# Reshaping an antibody's interface with a bacterial TonB-like domain

Target, from a bacterial TonB C-terminal domain-containing protein: MTNLALLPMPVPSKVRPYTLVAVFEVDEQGHAKLLHFNESKDASYNKKIRAMLAEIRFRPATKPDGTPVRDTTSIVAEARL

Starting antibody Fv, heavy and light variable domains: VH: EVQLVESGGGLVQPGGSLRLSCAASGFNVGDKAVHWVRQAPGKGLEWVAYILGLDNVKYYADSVKGRFTISADTSKNTAYLQMNSLRAEDTAVYYCARDAHYVVPGFRQLSRFDYWGQGTLVTVSS VL: DIQMTQSPSSLSASVGDRVTITCRASQSIYNSLAWYQQKPGKAPKLLIYSASTLQSGVPSRFSGSRSGTDFTLTISSLQPEDFATYYCQQYLNLPATFGQGTKVEIK

Predicted structure:
């Protein structure tokens, strides 16, 4: 089993099963803006998800010559049963 | 200059095995995911597998899971696709492609493919 | 899996024509869509990413747009080198999936 990034623990039973898909826009300086994620059924847990997502640090995408560009990317994290 | 060069394609009988190589230059295979995408003759594109070299994180399409193994050797800057139990429907040109984004450690990540190799033909025929 | 339904499967056009190709995603993919051009015997080439952003070195006659889950690639004035097959690809979630392709042929 590959240990990808984990959702905030503990994961409430009413949230499972849950696969987080979060979409970010990453600017030329590497600052990431959360555009959307598929919210869980638990509002308090969603606050923990947002806090975890805010801590992720990205490197900007680049042109072939190394110039940074703004782009979007998705990250995925799973709650196992 | 970013380049990807596939090799190892050929003719193989059903049930046989083949190993494809994807030699990368202009970037490190540990920094960006390397994907395999295949195209059957006269057909569209089908994603096959990816690997994050440093984390050894791997993911496979359902059509190849259990039969194909993706790997990477960062010292040779090369990704590999070991194909076992080959079937006629695996006949295709196999491309390796680079994910455009840098790997974020600890996360599965998907993006667009900004550089592709020239492809290598695999024919599975009795 | 996220299905991408691309249309038309082929079209015939003359040099100078405006060409429009569409893809529909089976669910919201936000702007996580790319367009590729592929000529016979060649690898795909990235044209558009993030639904509407032009890849470096791609001529400005190519453009992309989004309306909900519908995505459009437009070639404003078709050139001889644009006769090719075009694919959309979603990159929201694994597995990456492609449209079936649109072959653009000379009329």
């Amino acid at each position: 089993m590959t240990n990808l990034a984990l959702l905030p623990m503990p994961v409430p039973s009413k949230v499972r099963p849950y696969t987080l898909v979060a979409v970010f826009e990453v600017d030329e300086q590497g600052h990431a803006k959360l555009l959307h994620f598929n919210e869980s059924k638990d509002a308090s847990y969603n606050k923990k998800i947002r806090a975890m997502l805010a801590e992720i640090r990205f490197r900007p995408a680049t042109k072939p010559d190394g110039t940074p560009v703004r782009d979007t990317t998705s990250i995925v994290a799973e709650a196992r049963l | 200059e970013v380049q990807l060069v596939e090799s190892g394609g050929g003719l193989v009988q059903p049930g046989g095995s083949l190993r494809l190589s994807c030699a990368a230059s202009g970037f490190n295979v540990g920094d960006k995911a390397v994907h395999w995408v295949r195209q059957a003759p006269g057909k569209g594109l089908e994603w096959v597998a990816y690997i994050l070299g440093l984390d050894n994180v791997k993911y496979y399409a359902d059509s190849v899971k259990g039969r194909f193994t993706i790997s990477a050797d960062t010292s040779k800057n090369t990704a590999y696709l070991q194909m076992n139990s080959l079937r006629a429907e695996d006949t295709a040109v196999y491309y390796c492609a680079r994910d455009a984004h840098y790997v974020v450690p600890g996360f599965r990540q998907l993006s667009r493919f900004d550089y592709w190799g020239q492809g290598t033909l695999v024919t599975v025929s009795s | 899996d996220i299905q991408m339904t691309q249309s038309p499967s082929s079209l015939s056009a003359s040099v100078g024509d405006r060409v429009t190709i569409t893809c529909r995603a089976s669910q919201s993919i936000y702007n996580s869509l790319a367009w590729y051009q592929q000529k016979p015997g060649k690898a795909p080439k990235l044209l558009i990413y993030s639904a509407s952003t032009l890849q470096s070195g791609v001529p400005s006659r190519f453009s992309g747009s989004r309306s909900g889950t519908d995505f459009t690639l437009t070639i404003s004035s078709l050139q001889p080198e644009d006769f090719a097959t075009y694919y959309c690809q979603q990159y929201l979630n694994l597995p990456a999936t492609f449209g079936q392709g649109t072959k653009v042929e000379i009329k």

The site centered on the target strand running from Asp71 to Glu78, with neighboring strand residues, the loop around Phe58 and the N-terminal segment. Numbering is sequential along each chain and follows no antibody scheme. All structures and effects here were computed, not measured, and real binding may differ.

## The heavy-chain loops

Round 1 tried heavy Val57→Ile in CDR-H2 of the starting antibody, which had no reliable placement on the target. The calculation was indifferent. The placement stayed uncertain, and the starting sequence remained the working design.

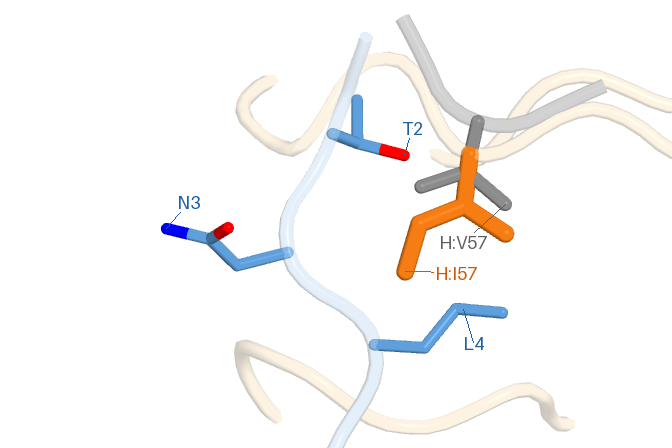
Heavy Val57→Ile near target Thr2, Asn3 and Leu4, with the old side chain gray, the new one orange and target residues blue. Here and below, any dashes link polar atoms that lie close in one sampled model; the text follows the consensus of the predictions, so the two can differ.

Round 2 made heavy Arg108→Ile in CDR-H3, again with no trustworthy contacts to start from. The modelled interface improved, and the mutation was kept. The antibody now had a defined position, with Ile108 resting on target Val76 and hydrogen-bonding to it backbone to backbone. A β-branched, nonpolar residue probably suited this strand-like pairing better than a long, charged one.

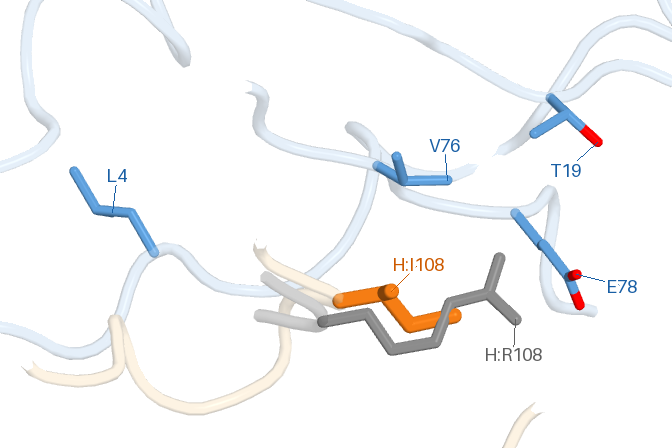
Heavy Arg108→Ile with target Leu4, Thr19, Val76 and Glu78.

In round 3, heavy Arg112→Gln replaced a CDR-H3 residue that formed a salt bridge with target Asp71. This was predicted to diminish binding and was dropped. Glutamine still hydrogen-bonded to Asp71, but light Ser32, Tyr91 and Leu92 lost contacts. The charge pair may have steadied both chains.

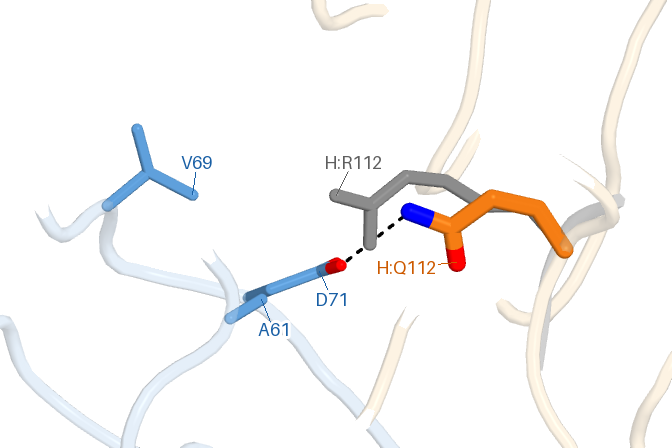
Heavy Arg112→Gln with target Ala61, Val69 and Asp71.

## CDR-L1 and the surrounding loops

Round 4 introduced light Ser32→Leu in CDR-L1, where serine hydrogen-bonded to target Thr72. The calculation favored it, and it joined the working design. Leucine lay across target Val23, Thr72 and Thr73, while heavy His101 reached target Asp71 and contacts of light Tyr91 and Leu92 shifted. Covering this partly nonpolar patch was apparently worth more than the serine's bond.

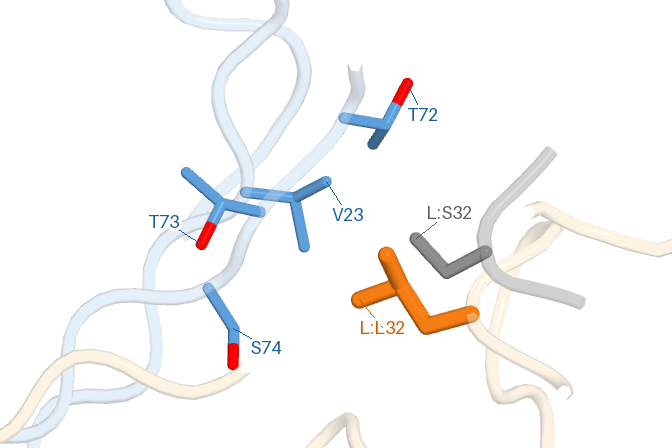
Light Ser32→Leu with target Val23, Thr72, Thr73 and Ser74.

Round 5 combined heavy Asp55→Asn, heavy Val57→Ile and light Ala96→Leu. Only Val57 had a steady target contact, with Leu4. The set was predicted to boost binding and was carried forward. Ile57 now met target Asn3, while the other two still had no lasting contact, so the contacts did little to explain the gain.

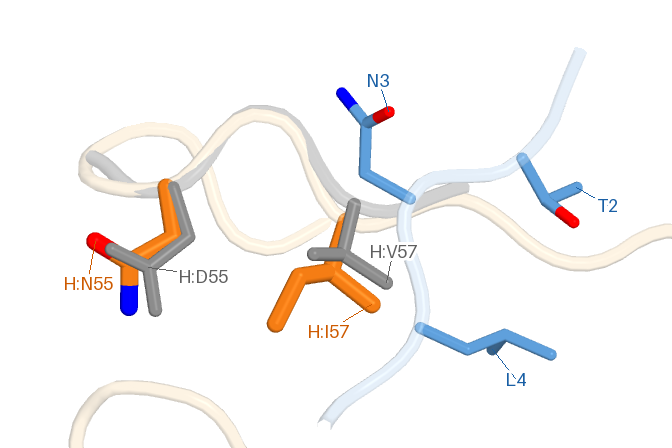
Heavy Val57→Ile and Asp55→Asn near target Thr2, Asn3 and Leu4.

Round 6 made heavy Ile57→Val, Val104→Ile and Arg112→Tyr. The old residues touched, respectively, target Asn3, the hydrophobic cluster of Ile56, Phe58 and Ile75, and Asp71. The modelled interface deteriorated, and the set was discarded. Contacts with Asn3 and Ile75 vanished, and the salt bridge became a hydrogen bond. Losing the charge was a plausible cause, as in round 3.

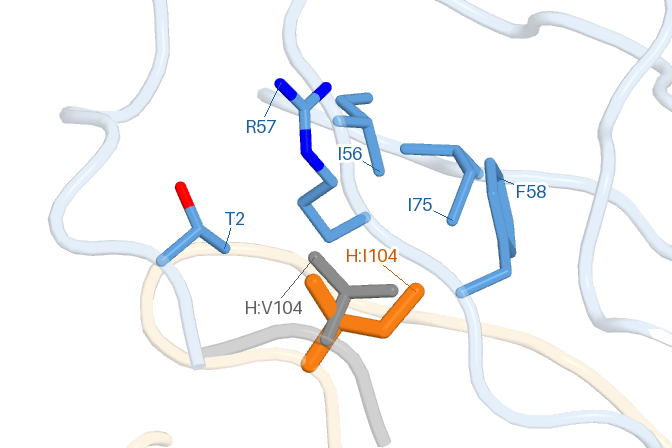
Heavy Val104→Ile with target Ile56, Arg57, Phe58 and Ile75.

Round 7 paired light Tyr30→Ser with light Asn93→Trp. Tyr30 had leaned on target Val23 and His36, hydrogen-bonding to the latter, while Asn93 grazed target Val21 and Val76. The pair was strongly disfavored and set aside. Tryptophan covered target Thr19, Val21 and Val76, but serine hardly reached Val23. The missing ring may have been the cost, though tryptophan's bulk could also have hurt.

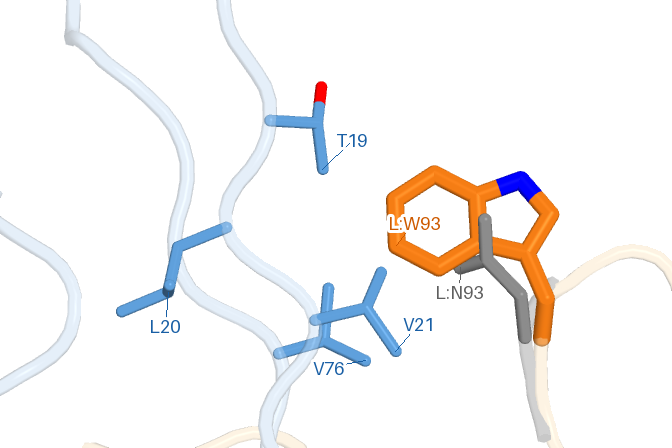
Light Asn93→Trp with target Thr19, Leu20, Val21 and Val76.

Round 8 brought heavy Tyr102→Gly, light Leu32→Tyr and light Tyr49→Phe. Tyr102 had rested on target Arg59, Leu32 on its Val23 patch, and the framework residue Tyr49 on target Asp71. Predicted binding diminished sharply, so none was retained. The antibody could no longer be placed reliably, leaving no new contacts to separate the effects.

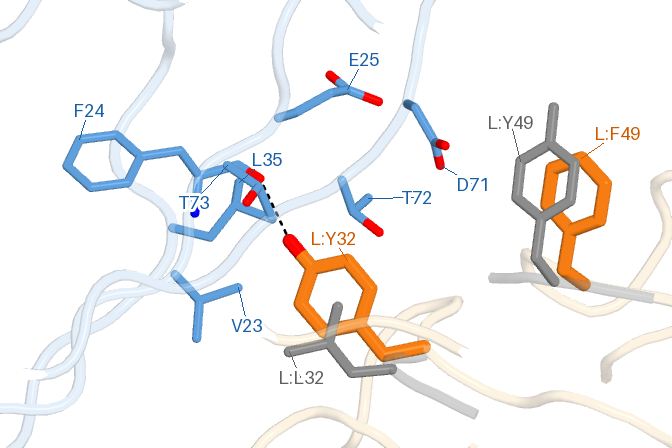
Light Leu32→Tyr and Tyr49→Phe near target Val23, Asp71, Thr72 and Thr73.

Round 9 tested heavy Ile57→Leu, light Leu32→Thr and light Leu92→Asn. Ile57 and Leu32 held the contacts already described, and Leu92 in CDR-L3 lay on target Val21, its backbone bonded to target Ser74. The calculation disfavored the trio, which was dropped. Leu57 only brushed target Thr2, Thr32 skimmed its patch, and Asn92 kept the backbone bond but left Val21. Thinner nonpolar packing probably outweighed a new bond from light Ser50 to target Thr72.

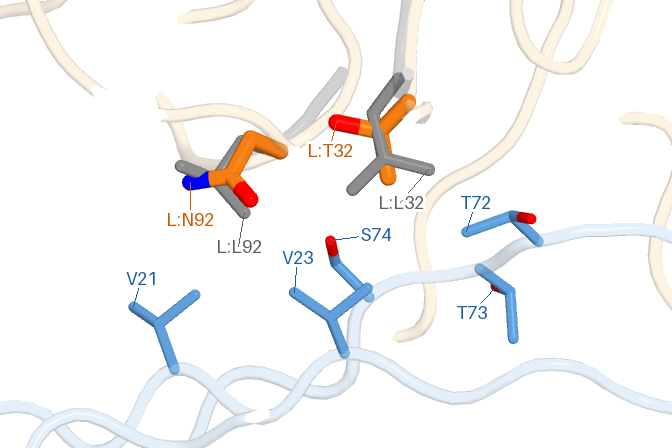
Light Leu32→Thr and Leu92→Asn with target Val21, Val23, Thr72 and Ser74.

## CDR-H3 and its neighbors along the strand

Round 10 combined heavy Val104→Ile, heavy Ile108→Val and light Ser50→Tyr. Val104 sat in the hydrophobic cluster, Ile108 on target Val76, and Ser50 just within reach of target Asp71 and Thr72. The modelled interface deteriorated badly, and the working design stood. Ile104 missed Ile75, and Val108 kept its backbone bond but lost its packing. Tyr50 engaged Thr72 while light Asn31 stopped packing there, which suggested crowding.

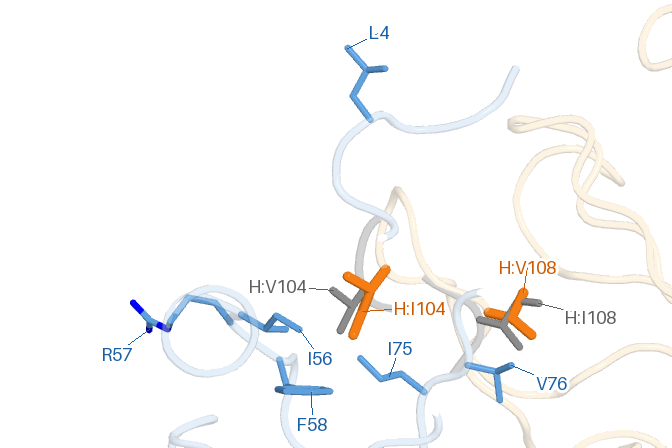
Heavy Val104→Ile and Ile108→Val with target Ile56, Phe58, Ile75 and Val76.

In round 11 came heavy Ile57→Tyr, Val104→Asn and Tyr115→Asn, replacing residues that met target Asn3, the hydrophobic cluster and, faintly, Pro64. They were predicted to diminish binding and were not kept. Tyr57 grazed target Leu6, Asn115 held no steady contact, and heavy Phe107 left target Ala77. Asn104 traded the cluster for a bond to the target Arg57 backbone, probably a poor exchange on so nonpolar a surface.

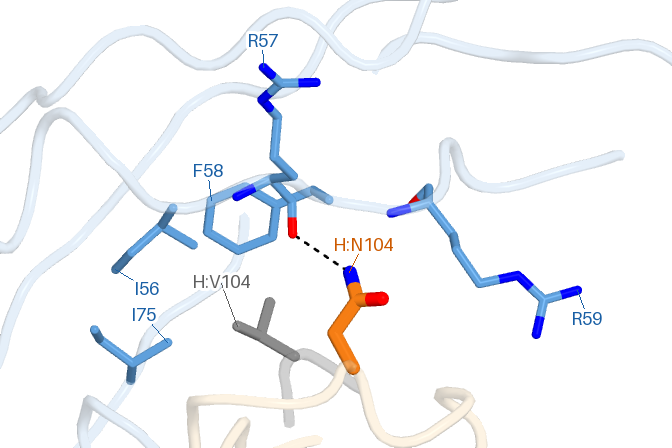
Heavy Val104→Asn with target Ile56, Arg57, Phe58 and Ile75.

Round 12 joined heavy Val103→Gly, at a position without steady target contact, to light Leu92→Ile, where leucine met target Val21 and Ser74. The modelled interface improved, and both entered the working design. Ile92 preserved those contacts and added target Val23, while Gly103 still made no lasting contact. Either broader packing or a more flexible CDR-H3 could have been responsible.

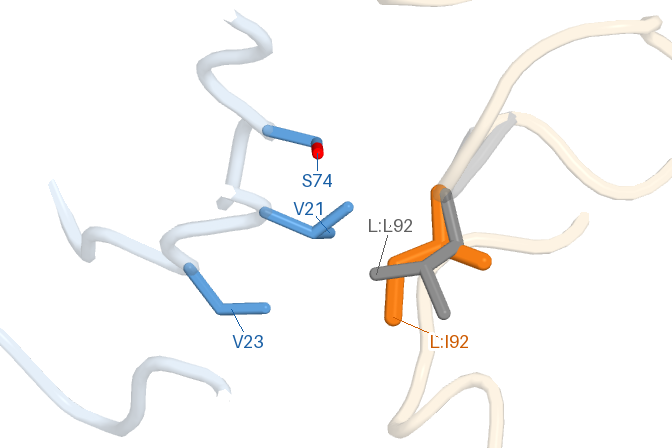
Light Leu92→Ile with target Val21, Val23 and Ser74.

Round 13 made heavy Leu110→His, at a residue whose backbone bonded to target Thr73 and to the backbone of Ser74. The calculation strongly disfavored it, and leucine stayed. Histidine still bonded to both and touched target Val76, but the Ser74 bond no longer joined the backbones. Heavy Phe107 and Gln109 also lost packing, suggesting that the loop had shifted.

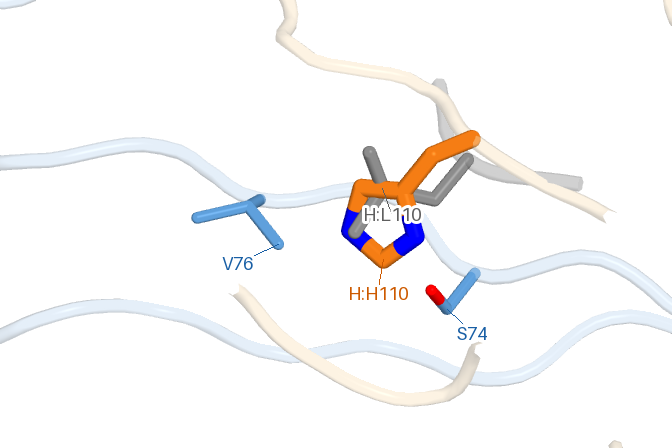
Heavy Leu110→His with target Ser74 and Val76.

Round 14 tried heavy Tyr102→His, heavy Gly106→Ala and light Tyr49→Thr. The tyrosines lay against target Arg59 and Asp71, respectively, and Gly106 skirted target Asn3 and Leu6. Predicted binding diminished steeply, and the set was abandoned. No dependable placement remained. Round 8 had altered the same tyrosines, hinting that at least one mattered, though neither was tested alone.

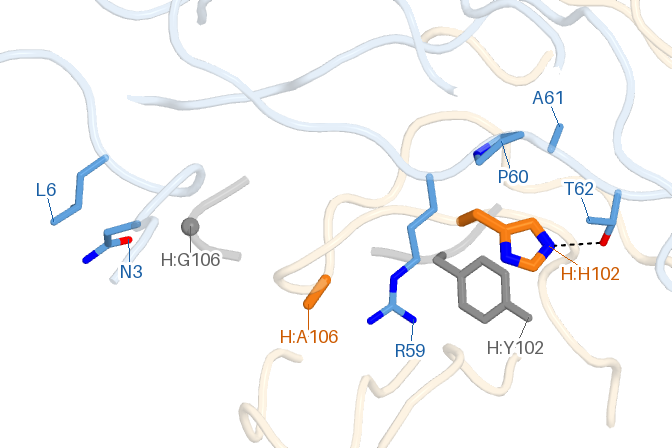
Heavy Tyr102→His and Gly106→Ala with target Asn3, Leu6, Arg59 and Pro60.

## The rim and the hydrophobic cluster

Round 15 tested heavy Ile57→Thr, where isoleucine touched target Asn3. The modelled interface fared about the same, so Ile57 remained. Threonine made no steady contact, implying that this rim position contributed little.

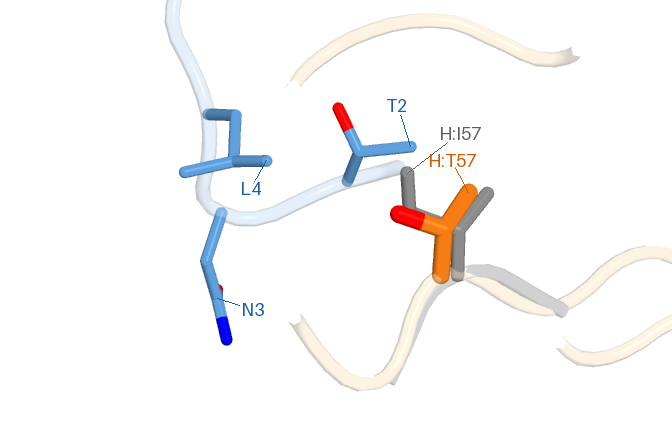
Heavy Ile57→Thr near target Thr2, Asn3 and Leu4.

In round 16, light Tyr91→Gln replaced a CDR-L3 residue that only brushed target Thr72 and Ser74. It was strongly disfavored and dropped, and the placement became uncertain. Such faint contacts did not explain the loss; the ring may have supported neighboring antibody loops.

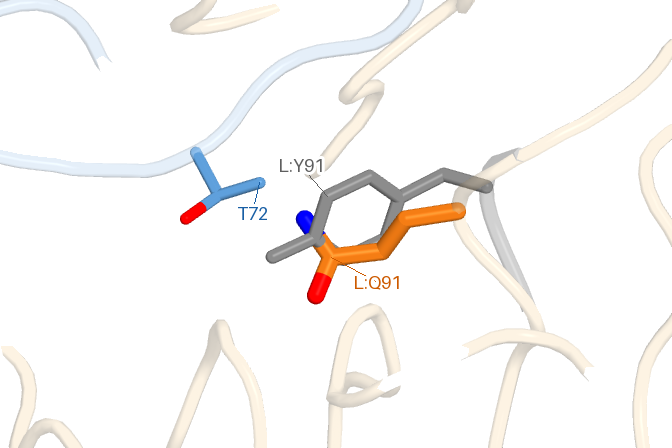
Light Tyr91→Gln near target Thr72, with the variant overlaid on the earlier design's pose.

Round 17 made heavy Val104→Ile alone, where valine touched target Ile56, Phe58 and Ile75. Predicted binding was essentially unchanged, and valine stayed. Ile104 missed Ile75 and heavy Ile108 eased off target Val76, while heavy Ile57 gained target Leu4. This suggested that the companion mutations had driven the declines in rounds 6 and 10.

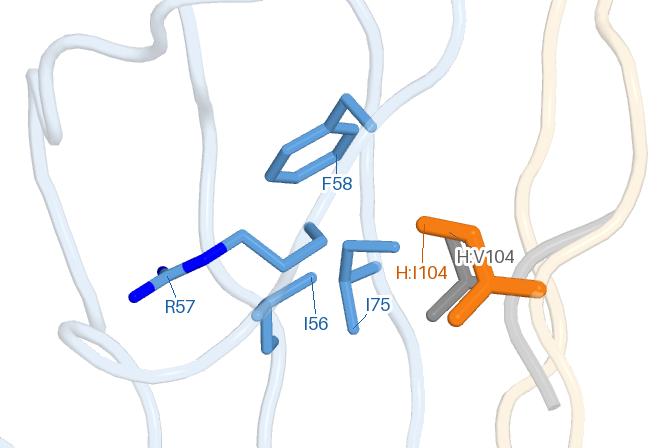
Heavy Val104→Ile with target Ile56, Arg57, Phe58 and Ile75.

Round 18 combined heavy His101→Gly, heavy Val104→Ile and light Leu32→Ala. His101 had lain against target Ala61, Asp71 and Thr73, hydrogen-bonding to Asp71, while Val104 and Leu32 covered their usual patches. The modelled interface deteriorated, and the mutations were discarded. Gly101 lost steady contact, Ile104 kept only Phe58, and Ala32 scarcely reached Thr72. Given round 17, the two truncations were the likelier cause.

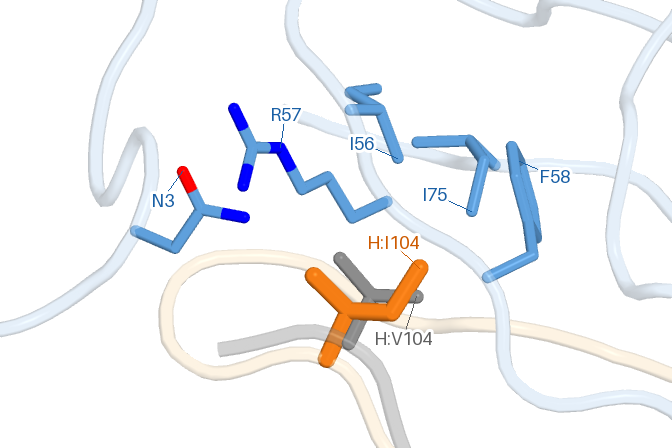
Heavy Val104→Ile with target Asn3, Ile56, Arg57, Phe58 and Ile75.

## What the target wants

The round 12 design was the best overall, with a confidently modelled interface far better than the start. It carried heavy Asp55→Asn, Val57→Ile, Val103→Gly and Arg108→Ile, plus light Ser32→Leu, Leu92→Ile and Ala96→Leu.

Final sequence: VH: EVQLVESGGGLVQPGGSLRLSCAASGFNVGDKAVHWVRQAPGKGLEWVAYILGLNNIKYYADSVKGRFTISADTSKNTAYLQMNSLRAEDTAVYYCARDAHYGVPGFIQLSRFDYWGQGTLVTVSS VL: DIQMTQSPSSLSASVGDRVTITCRASQSIYNLLAWYQQKPGKAPKLLIYSASTLQSGVPSRFSGSRSGTDFTLTISSLQPEDFATYYCQQYINLPLTFGQGTKVEIK

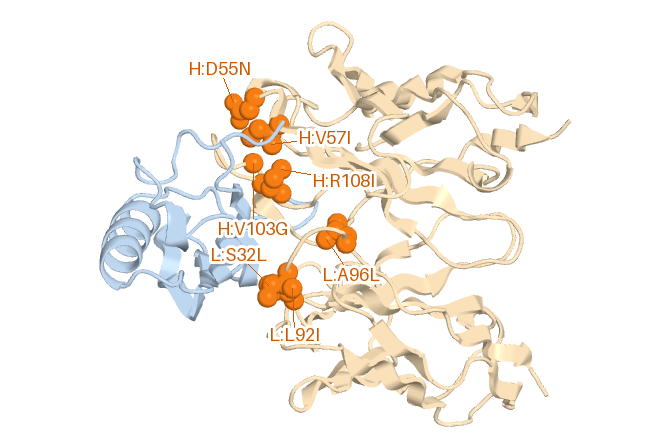
The final complex, target pale blue and antibody pale orange, with side chains that differ from the start as orange spheres.

The predictions favor a CDR-H3 that pairs with the target strand, backbone to backbone, through heavy Ile108 at Val76 and heavy Leu110 at Ser74. They favor nonpolar cover for the cluster around target Ile56 and Ile75, supplied by heavy Phe107 and by valine or isoleucine at heavy 104. Target Asp71 is best met by a positive charge at heavy 112, with heavy His101 alongside.

On the light chain, the predictions favor medium-sized aliphatic residues at 32 and 92, over target Val21 and Val23. They support retaining light Tyr91 and, on weaker evidence from combined mutations, light Tyr30, light Tyr49 and heavy Tyr102. Heavy 57 appears tolerant. They argue against neutralizing heavy 112, putting histidine at heavy 110, and trading nonpolar packing for small or polar side chains at the center of the site.